Minibinder designs against an SCP domain-containing protein from Hydrocarboniphaga

The starting design was a helical minibinder of 65 residues that lay across surface loops of its target, an SCP domain-containing protein from Hydrocarboniphaga. All structures and binding outcomes here are computational predictions, and none comes from an assay.

Target sequence: MNVIETHLLGLLERANTARLDSGTNVLRIERRLTSAALDHALFLAEGGFLSHGGRHDSTPASRAEAVGYNWSRVGENVLARTTADADEAYLQWWNSEGHRANLLEPAFIDCGLARAYSPRVDCWYYVMLLAAPA

Starting binder sequence: MKSARDIVLEILQEIIEADPDAGFKPPDNIKFYKVLAEFLAENGINLSAEEAQKLFFEVWEEVKQ

The predicted pose of the binder on its target:
């Protein structure tokens, strides 16, 4: 049973294909990080503003800690799009130098991946929380 | 006490940090500015959506320079 939304499996597969092509490991979906990513996506959808800052002034690292993930390194990619097409979301991250660097970072082992729709702003918010275990 | 301008600047800076691509453009969707006005109201600043939009554009112009 997949712990992420089915539409996002293709996004993960594309990221892992790029990682293998770059000579690094595949990312594993991690249940707790996905729960943290979903909470942040819901927060962004509630507020309508894209940010790495989250509920209760949280950071990507503190959100990982809050779900019990013991990390040595944390990164995060976020995105707001008016469409629900996860392939387009991947391509936008891929075409961004900073986001692509997170997609390809060899230190990351685990990730959480989620999205949420905001009817207030008519936008989809995507969150990919990437981490290396302690 | 943060001014309306300071709050909008912080929001915009966080958006840019989260998505630093040169392709970022201020939304032309009034729903975004209604949400911004609601957020400002939660912070004690009462602007219409149109006033919030004008402020956002002014701050955006300052930042892109």
């Amino acid at each position: 049973m997949n712990v992420i939304e089915t539409h996002l499996l293709g996004l993960l597969e594309r990221a892992n294909t790029a990682r293998l092509d770059s000579g690094t490991n595949v990312l594993r979906i991690e249940r707790r990080l996905t729960s943290a990513a979903l909470d942040h996506a819901l927060f962004l959808a509630e507020g309508g503003f894209l940010s790495h800052g989250g509920r209760h002034d949280s950071t990507p690292a503190s959100r990982a800690e809050a779900v019990g993930y013991n990390w040595s390194r944390v990164g995060e990619n976020v995105l707001a799009r008016t469409t629900a097409d996860a392939d387009e979301a991947y391509l936008q991250w891929w075409n961004s130098e900073g986001h692509r660097a997170n997609l390809l970072e060899p230190a990351f082992i685990d990730c959480g991946l989620a999205r949420a729709y905001s009817p207030r702003v008519d936008c989809w918010y995507y969150v990919m929380l990437l981490a290396a275990p302690a | 006490m943060k001014s309306a301008r300071d709050i909008v600047l912080e929001i915009l800076q966080e958006i840019i940090e989260a998505d630093p691509d040169a392709g970022f453009k201020p939304p032309d969707n009034i729903k975004f500015y209604k949400v911004l006005a609601e957020f400002l109201a939660e912070n004690g600043i009462n602007l219409s959506a149109e006033e919030a939009q004008k402020l956002f554009f002014e701050v955006w112009e300052e930042v892109k320079q």

The binder's first and third helices met around the target's Phe49, which touched Ile11, Phe32, Val35, Leu36 and Phe39. Along the first helix, Ile15 and Ala18 rested on the target's Leu50, Glu14 hydrogen-bonded to Ser51, and the backbone of Ala18 bonded to His99. Just beyond, the binder's Asp19 and Asp21 reached Gln92 and Ser96, respectively. On the other side, the binder's Asn29 bonded to the backbone of Val121, and Glu38 formed a salt bridge with Arg120. Mutations were made on the template, meaning the best design so far, and each design was compared with it.

The first design combined I15M and F57L and gave a predicted gain. In the first helix, Ile15 had packed against the target's Leu50, whereas methionine only grazed it. Position 57, in the fourth helix, had no lasting target contact with either side chain. The binder's Lys31 picked up contact with Val121, but these small shifts did not clearly explain the gain. Both mutations entered the template.

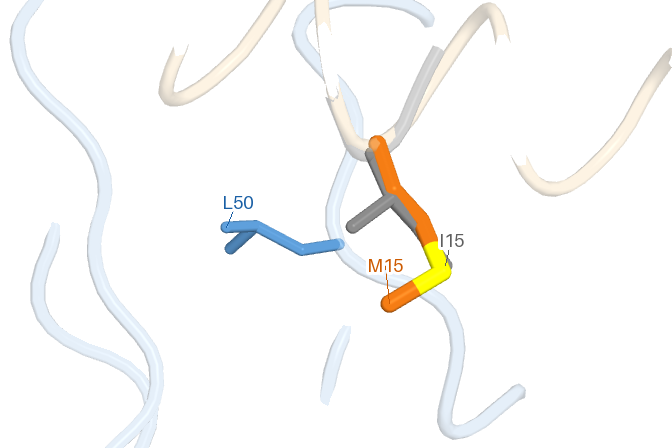
I15M beside the target's Leu50, with the old side chain in gray, the new one in orange and target residues in blue. In every panel, a dashed line is a polar contact in that particular model; a bond that most other predictions lack is treated as absent in the text.

With V35Y, predicted affinity decreased. Valine in the third helix had sat against the target's Phe49 and Arg120. Tyrosine kept these partners, reached Gly48 and Val121, and hydrogen-bonded to the backbone of Gly47, while Met15 settled onto Leu50. However, the salt bridge from the binder's Glu38 to Arg120 disappeared. The large ring may have crowded the arginine, costing more than the added contacts returned.

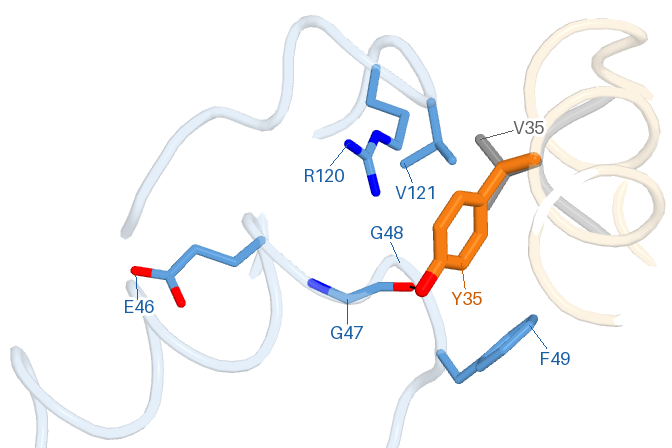
V35Y among the target's Glu46, Gly47, Gly48, Phe49, Arg120 and Val121.

E14R together with A18P was expected to reduce affinity sharply. No reliable binding arrangement emerged. In the template, Glu14 had bonded to the target's Ser51, and Ala18 had nestled against Leu50 and Ser51 with its backbone bonded to His99. Proline could have distorted this end of the helix, though the charge reversal at 14 may also have contributed.

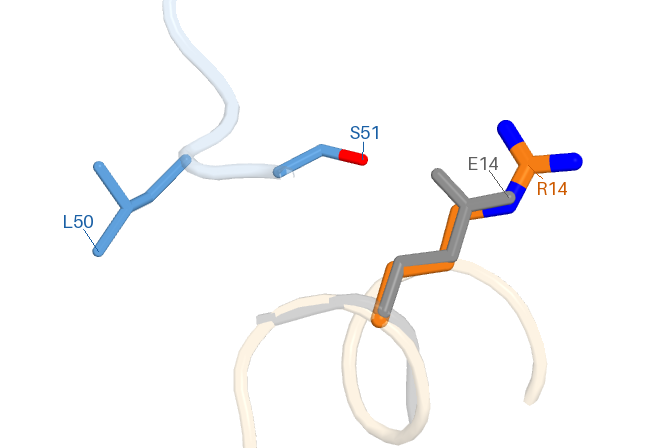
E14R near the target's Leu50 and Ser51, with the variant overlaid on the earlier pose.

The design carrying I11Y and D21N was expected to be a much weaker binder. Its position on the target was uncertain. Ile11 had packed on the target's Phe49, where a bulkier ring with a hydroxyl might not fit. Asp21, in the second helix, had touched Glu97 and bonded to the backbone of Gly98 in this template, and asparagine removed its charge. Either change could have been responsible.

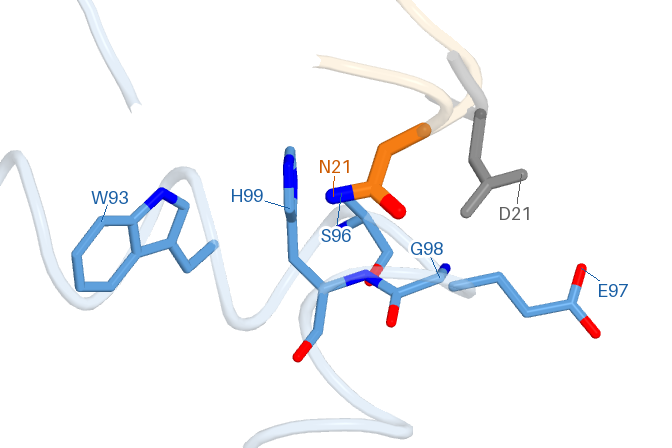
D21N near the target's Trp93, Ser96, Glu97, Gly98 and His99, with the variant overlaid on the earlier pose.

Pairing N29E with F32N brought a large predicted loss. The binder could not be placed with confidence. Its loop residue Asn29 had bonded to the target's Val121 backbone, and Phe32 had covered Phe49 and Val121. The pair put a negative charge near the target's Asp122 and a small polar group against a hydrophobic patch, both plausible costs.

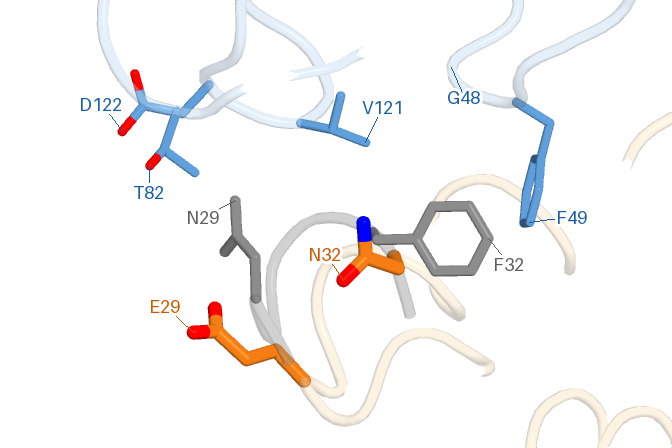
F32N and N29E with the target's Gly48, Phe49, Thr82, Val121 and Asp122.

E38W alone was expected to hurt binding badly. It left no dependable model of the complex. Glutamate in the third helix had paired with the target's Arg120, and the bulky, neutral tryptophan could not supply that charge, which suggested that the salt bridge helped anchor the binder.

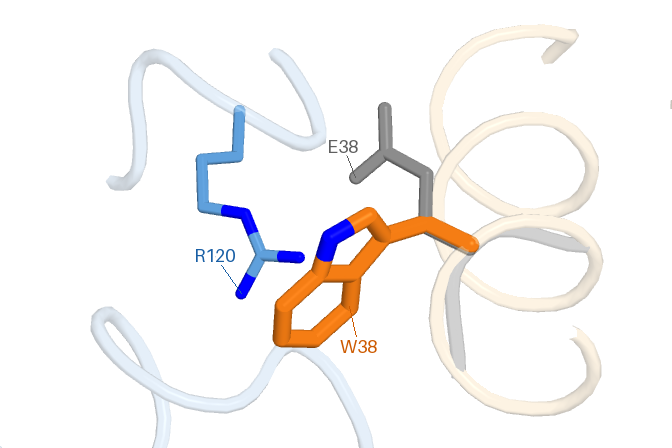
E38W beside the target's Arg120, with the variant overlaid on the earlier pose.

For E38D, the outcome was a predicted loss. Aspartate kept the negative charge but only brushed the target's Arg120, and the salt bridge was gone. With a side chain one carbon shorter, it apparently lacked the reach this position needed.

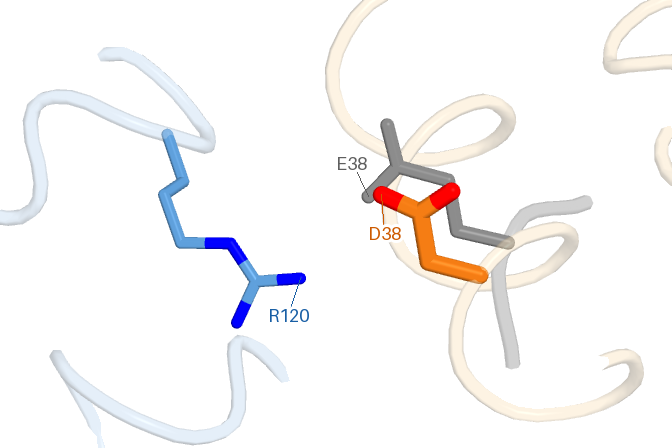
E38D beside the target's Arg120.

Predicted affinity fell steeply with V35D. The design found no convincing placement. Valine had packed against the target's Phe49 and Arg120, and although an acid might seem a good partner for arginine, burying a charge beside the phenyl ring was probably too costly.

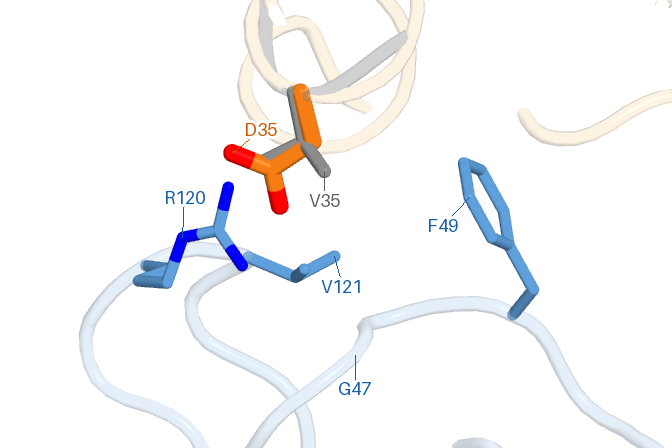
V35D near the target's Gly47, Phe49, Arg120 and Val121, with the variant overlaid on the earlier pose.

The next design, F32L with L36R, was expected to bind far more weakly. How it would sit remained unresolved. Both original third-helix residues had pressed on the target's Phe49, with Phe32 also touching Val121. Losing an aromatic ring and adding a charge in the same hydrophobic cluster may have undone its packing, but the two effects could not be separated.

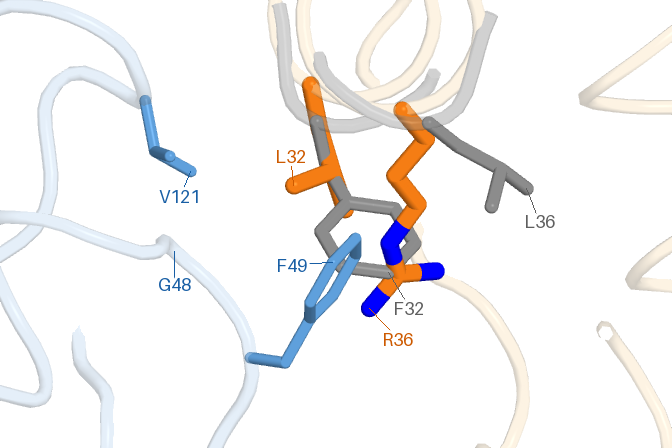
F32L and L36R near the target's Gly48, Phe49 and Val121, with the variant overlaid on the earlier pose.

N29A plus F39E was expected to reduce affinity. Alanine gave up the hydrogen bond from Asn29 to the target's Val121 backbone and made no lasting contact in its place. Glutamate at 39, in the third helix, still lay against Phe49 as phenylalanine had. The missing bond was the visible cost, although the new negative charge could also have mattered.

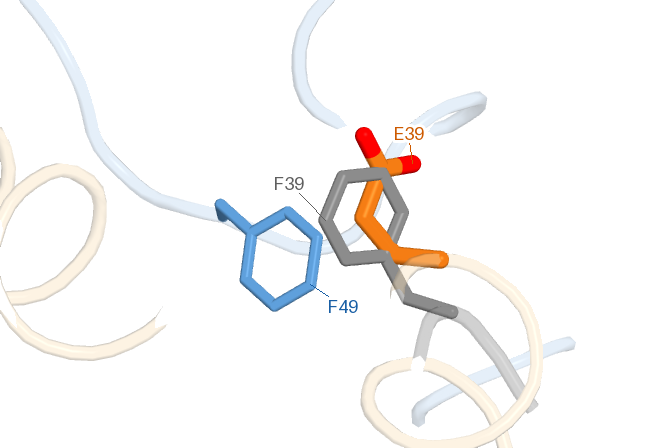
F39E against the target's Phe49.

F39K on its own was expected to enhance affinity. Lysine also stayed against the target's Phe49, so the contacts alone did not explain the gain. Its long carbon chain can lie along a ring while the charged tip remains in water or interacts with the ring's face, which may have suited this position. Lys39 joined the template.

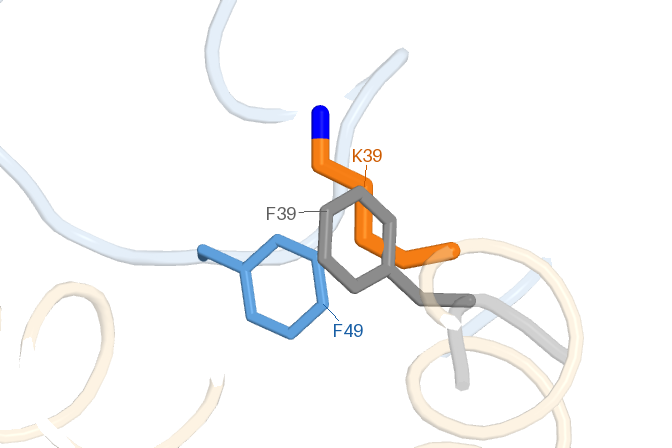
F39K against the target's Phe49.

Combining P20I and F32M produced a large predicted loss. Pro20, in the second helix, had touched the target's His99, and isoleucine touched both His99 and Gly98. Methionine at 32 still met Phe49, but the binder's Lys39 lost its contact with that ring. Removing the rigid proline or the flat aromatic side chain may have loosened the fit despite the surviving contacts.

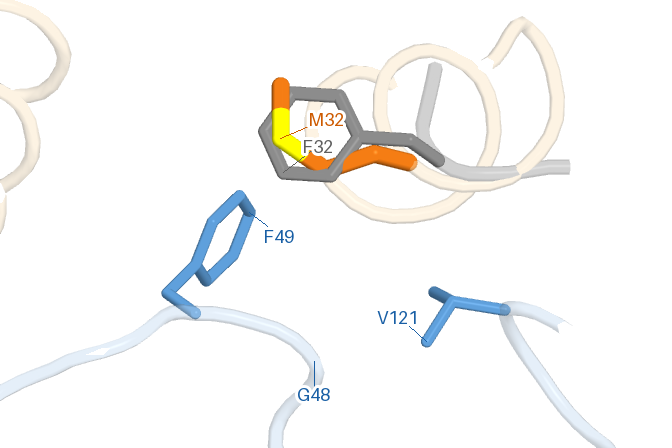
F32M with the target's Gly48, Phe49 and Val121.

With A22T and F24K, predicted affinity increased. Neither second-helix position had a persistent target contact before or after, and the only interface change was that the binder's Asp21 stopped packing on Ser96. Any benefit was presumably indirect, perhaps through the binder's own shape or surface. Both mutations were carried forward.

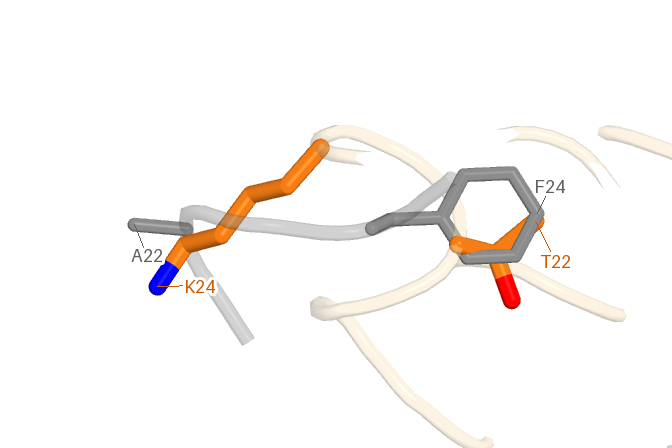
A22T and F24K, with the old binder overlaid on the new pose and no target residue close enough to draw.

A design with A18L, D21Y and K39L was expected to be a far weaker binder. No trustworthy pose was found. Ala18 had fitted closely against the target's Leu50 and Ser51, Asp21 had only skimmed Gln92, and Lys39 had rested on Phe49. Leucine may have been too large for the space at 18, though the design also added a bulky ring at 21 and undid the favorable lysine.

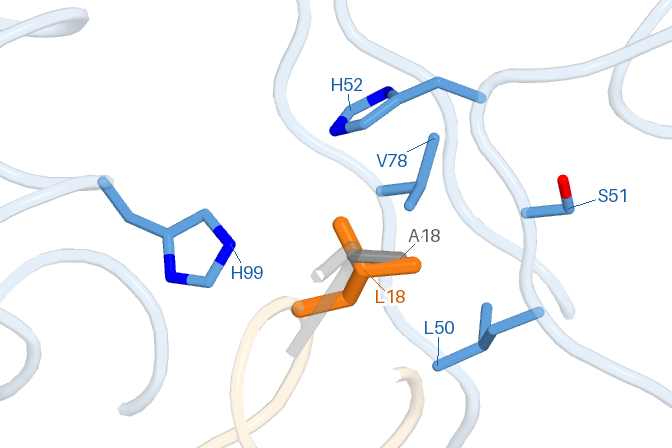
A18L with the target's Leu50, Ser51, His52, Val78 and His99.

P20A with V35A was expected to hurt binding greatly. The binder shifted on the target. Pro20 had lightly touched the target's Ser96 and His99, and alanine held neither contact. At 35, valine had packed on Phe49, Arg120 and Val121, while alanine kept only Arg120. Less packing or a more flexible backbone could each have allowed the shift.

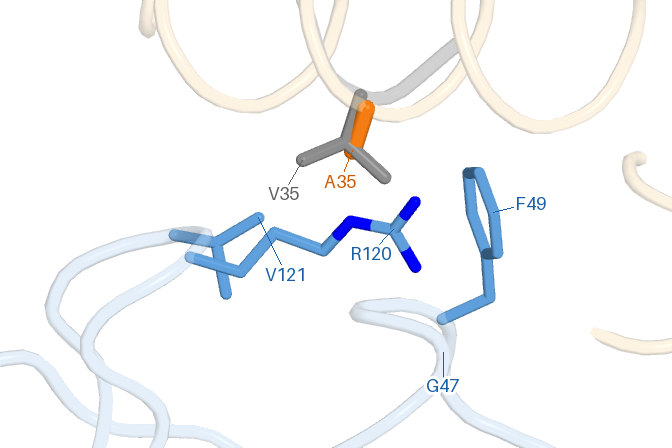
V35A near the target's Gly47, Phe49, Arg120 and Val121.

The combination of E14A, V35A and A41K gave a predicted gain. Ala14 gave up the hydrogen bond to the target's Ser51 and only grazed Leu50 and Ser51. Ala35 again kept just Arg120, and position 41 in the third helix remained out of steady contact. Elsewhere, the binder's Lys31 formed a salt bridge with Asp122, which may have outweighed the losses. No single mutation could be credited, but alanine was tolerable at 35 in this setting, casting suspicion on P20A in the previous design. All three entered the template.

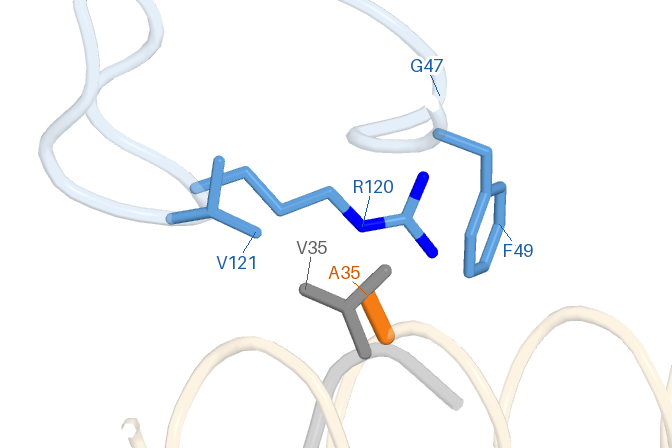
V35A and the neighboring target residues Gly47, Phe49, Arg120 and Val121.

D19V by itself caused a steep drop in predicted affinity. The binder no longer had a well-defined placement. Asp19, in the loop after the first helix, had made only glancing contacts with the target's Leu50, Leu79, Gln92 and His99, too slight to explain the result. Aspartate often stabilizes turns and caps helices, a role that the branched, nonpolar valine could not fill.

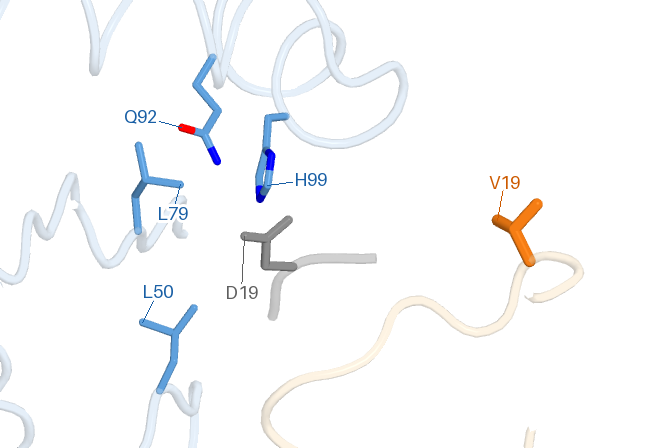
D19V near the target's Leu50, Leu79, Gln92 and His99, with the variant overlaid on the earlier pose.

E17K and P20A together were expected to reduce affinity greatly. Position 17, in the first helix, brushed the target's His52 with either charge, and Ala20 lost the proline's light touch on His99. So little changed that the contacts offered no clear explanation. Every design replacing Pro20 had now brought a large predicted loss, hinting at a structural role, although each carried another mutation.

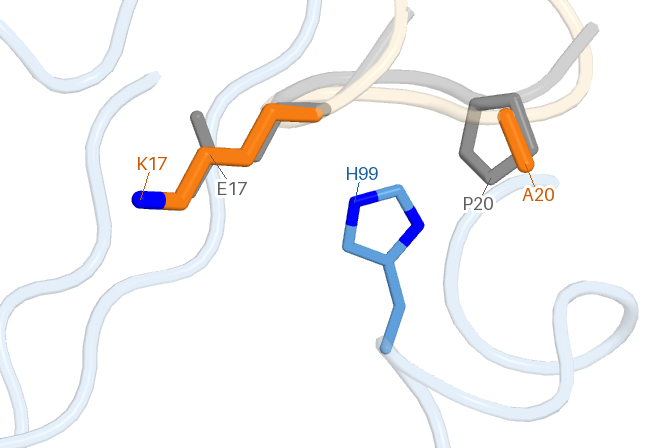
E17K and P20A near the target's His99.

P26S, E38D and S48T in one design gave a large predicted loss. The modelled complex was unreliable. The binder's loop residues Pro26 and Ser48 had made no steady target contact, whereas Glu38 had held the salt bridge to Arg120. Shortening that acid had already been unfavorable alone, and the loop changes may have added to the cost by altering the binder's shape.

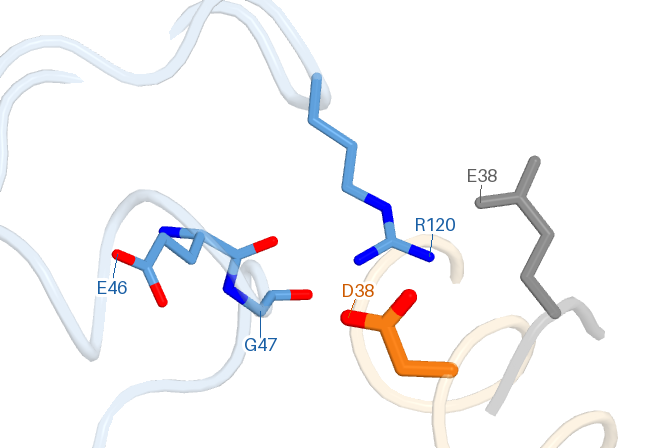
E38D near the target's Glu46, Gly47 and Arg120, with the variant overlaid on the earlier pose.

The best design overall was the template carrying E14A, I15M, A22T, F24K, V35A, F39K, A41K and F57L. It was expected to be a much stronger binder than the starting design, and its interface was predicted with confidence.

Final binder sequence: MKSARDIVLEILQAMIEADPDTGKKPPDNIKFYKALAEKLKENGINLSAEEAQKLFLEVWEEVKQ

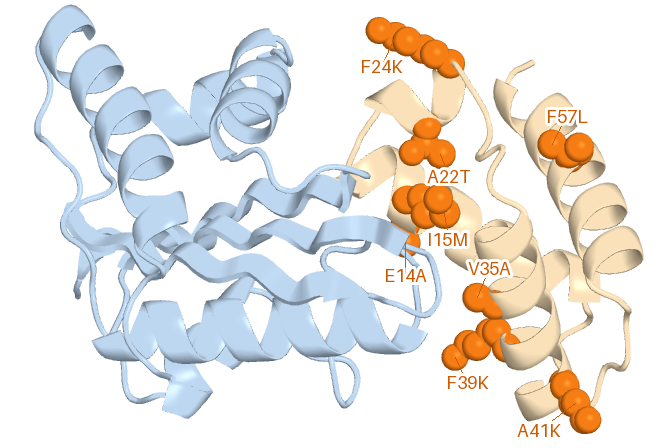
The final complex, with the target in pale blue, the binder in pale orange and side chains that differ from the start as orange spheres.

The predictions favored a binder that surrounded the target's Phe49 with hydrophobic side chains at Ile11, Phe32 and Leu36, with lysine preferred over phenylalanine at 39. At the target's loop from Arg120 to Asp122, they favored the reach and charge of Glu38, a backbone hydrogen bond from Asn29 and a salt bridge from Lys31. Position 35 suited a small nonpolar residue, valine or alanine. Near the target's Leu50, Ser51 and His99, they favored keeping the compact Ala18 and the neighboring Asp19 and Pro20, while the hydrogen bond from Glu14 was dispensable.

The clearest things to avoid, each a predicted loss on its own, were tyrosine or aspartate at 35, tryptophan or aspartate at 38, and valine at 19. Replacements at 11, 18, 20, 29, 32 and 36 also looked risky, though that evidence came only from combined mutations.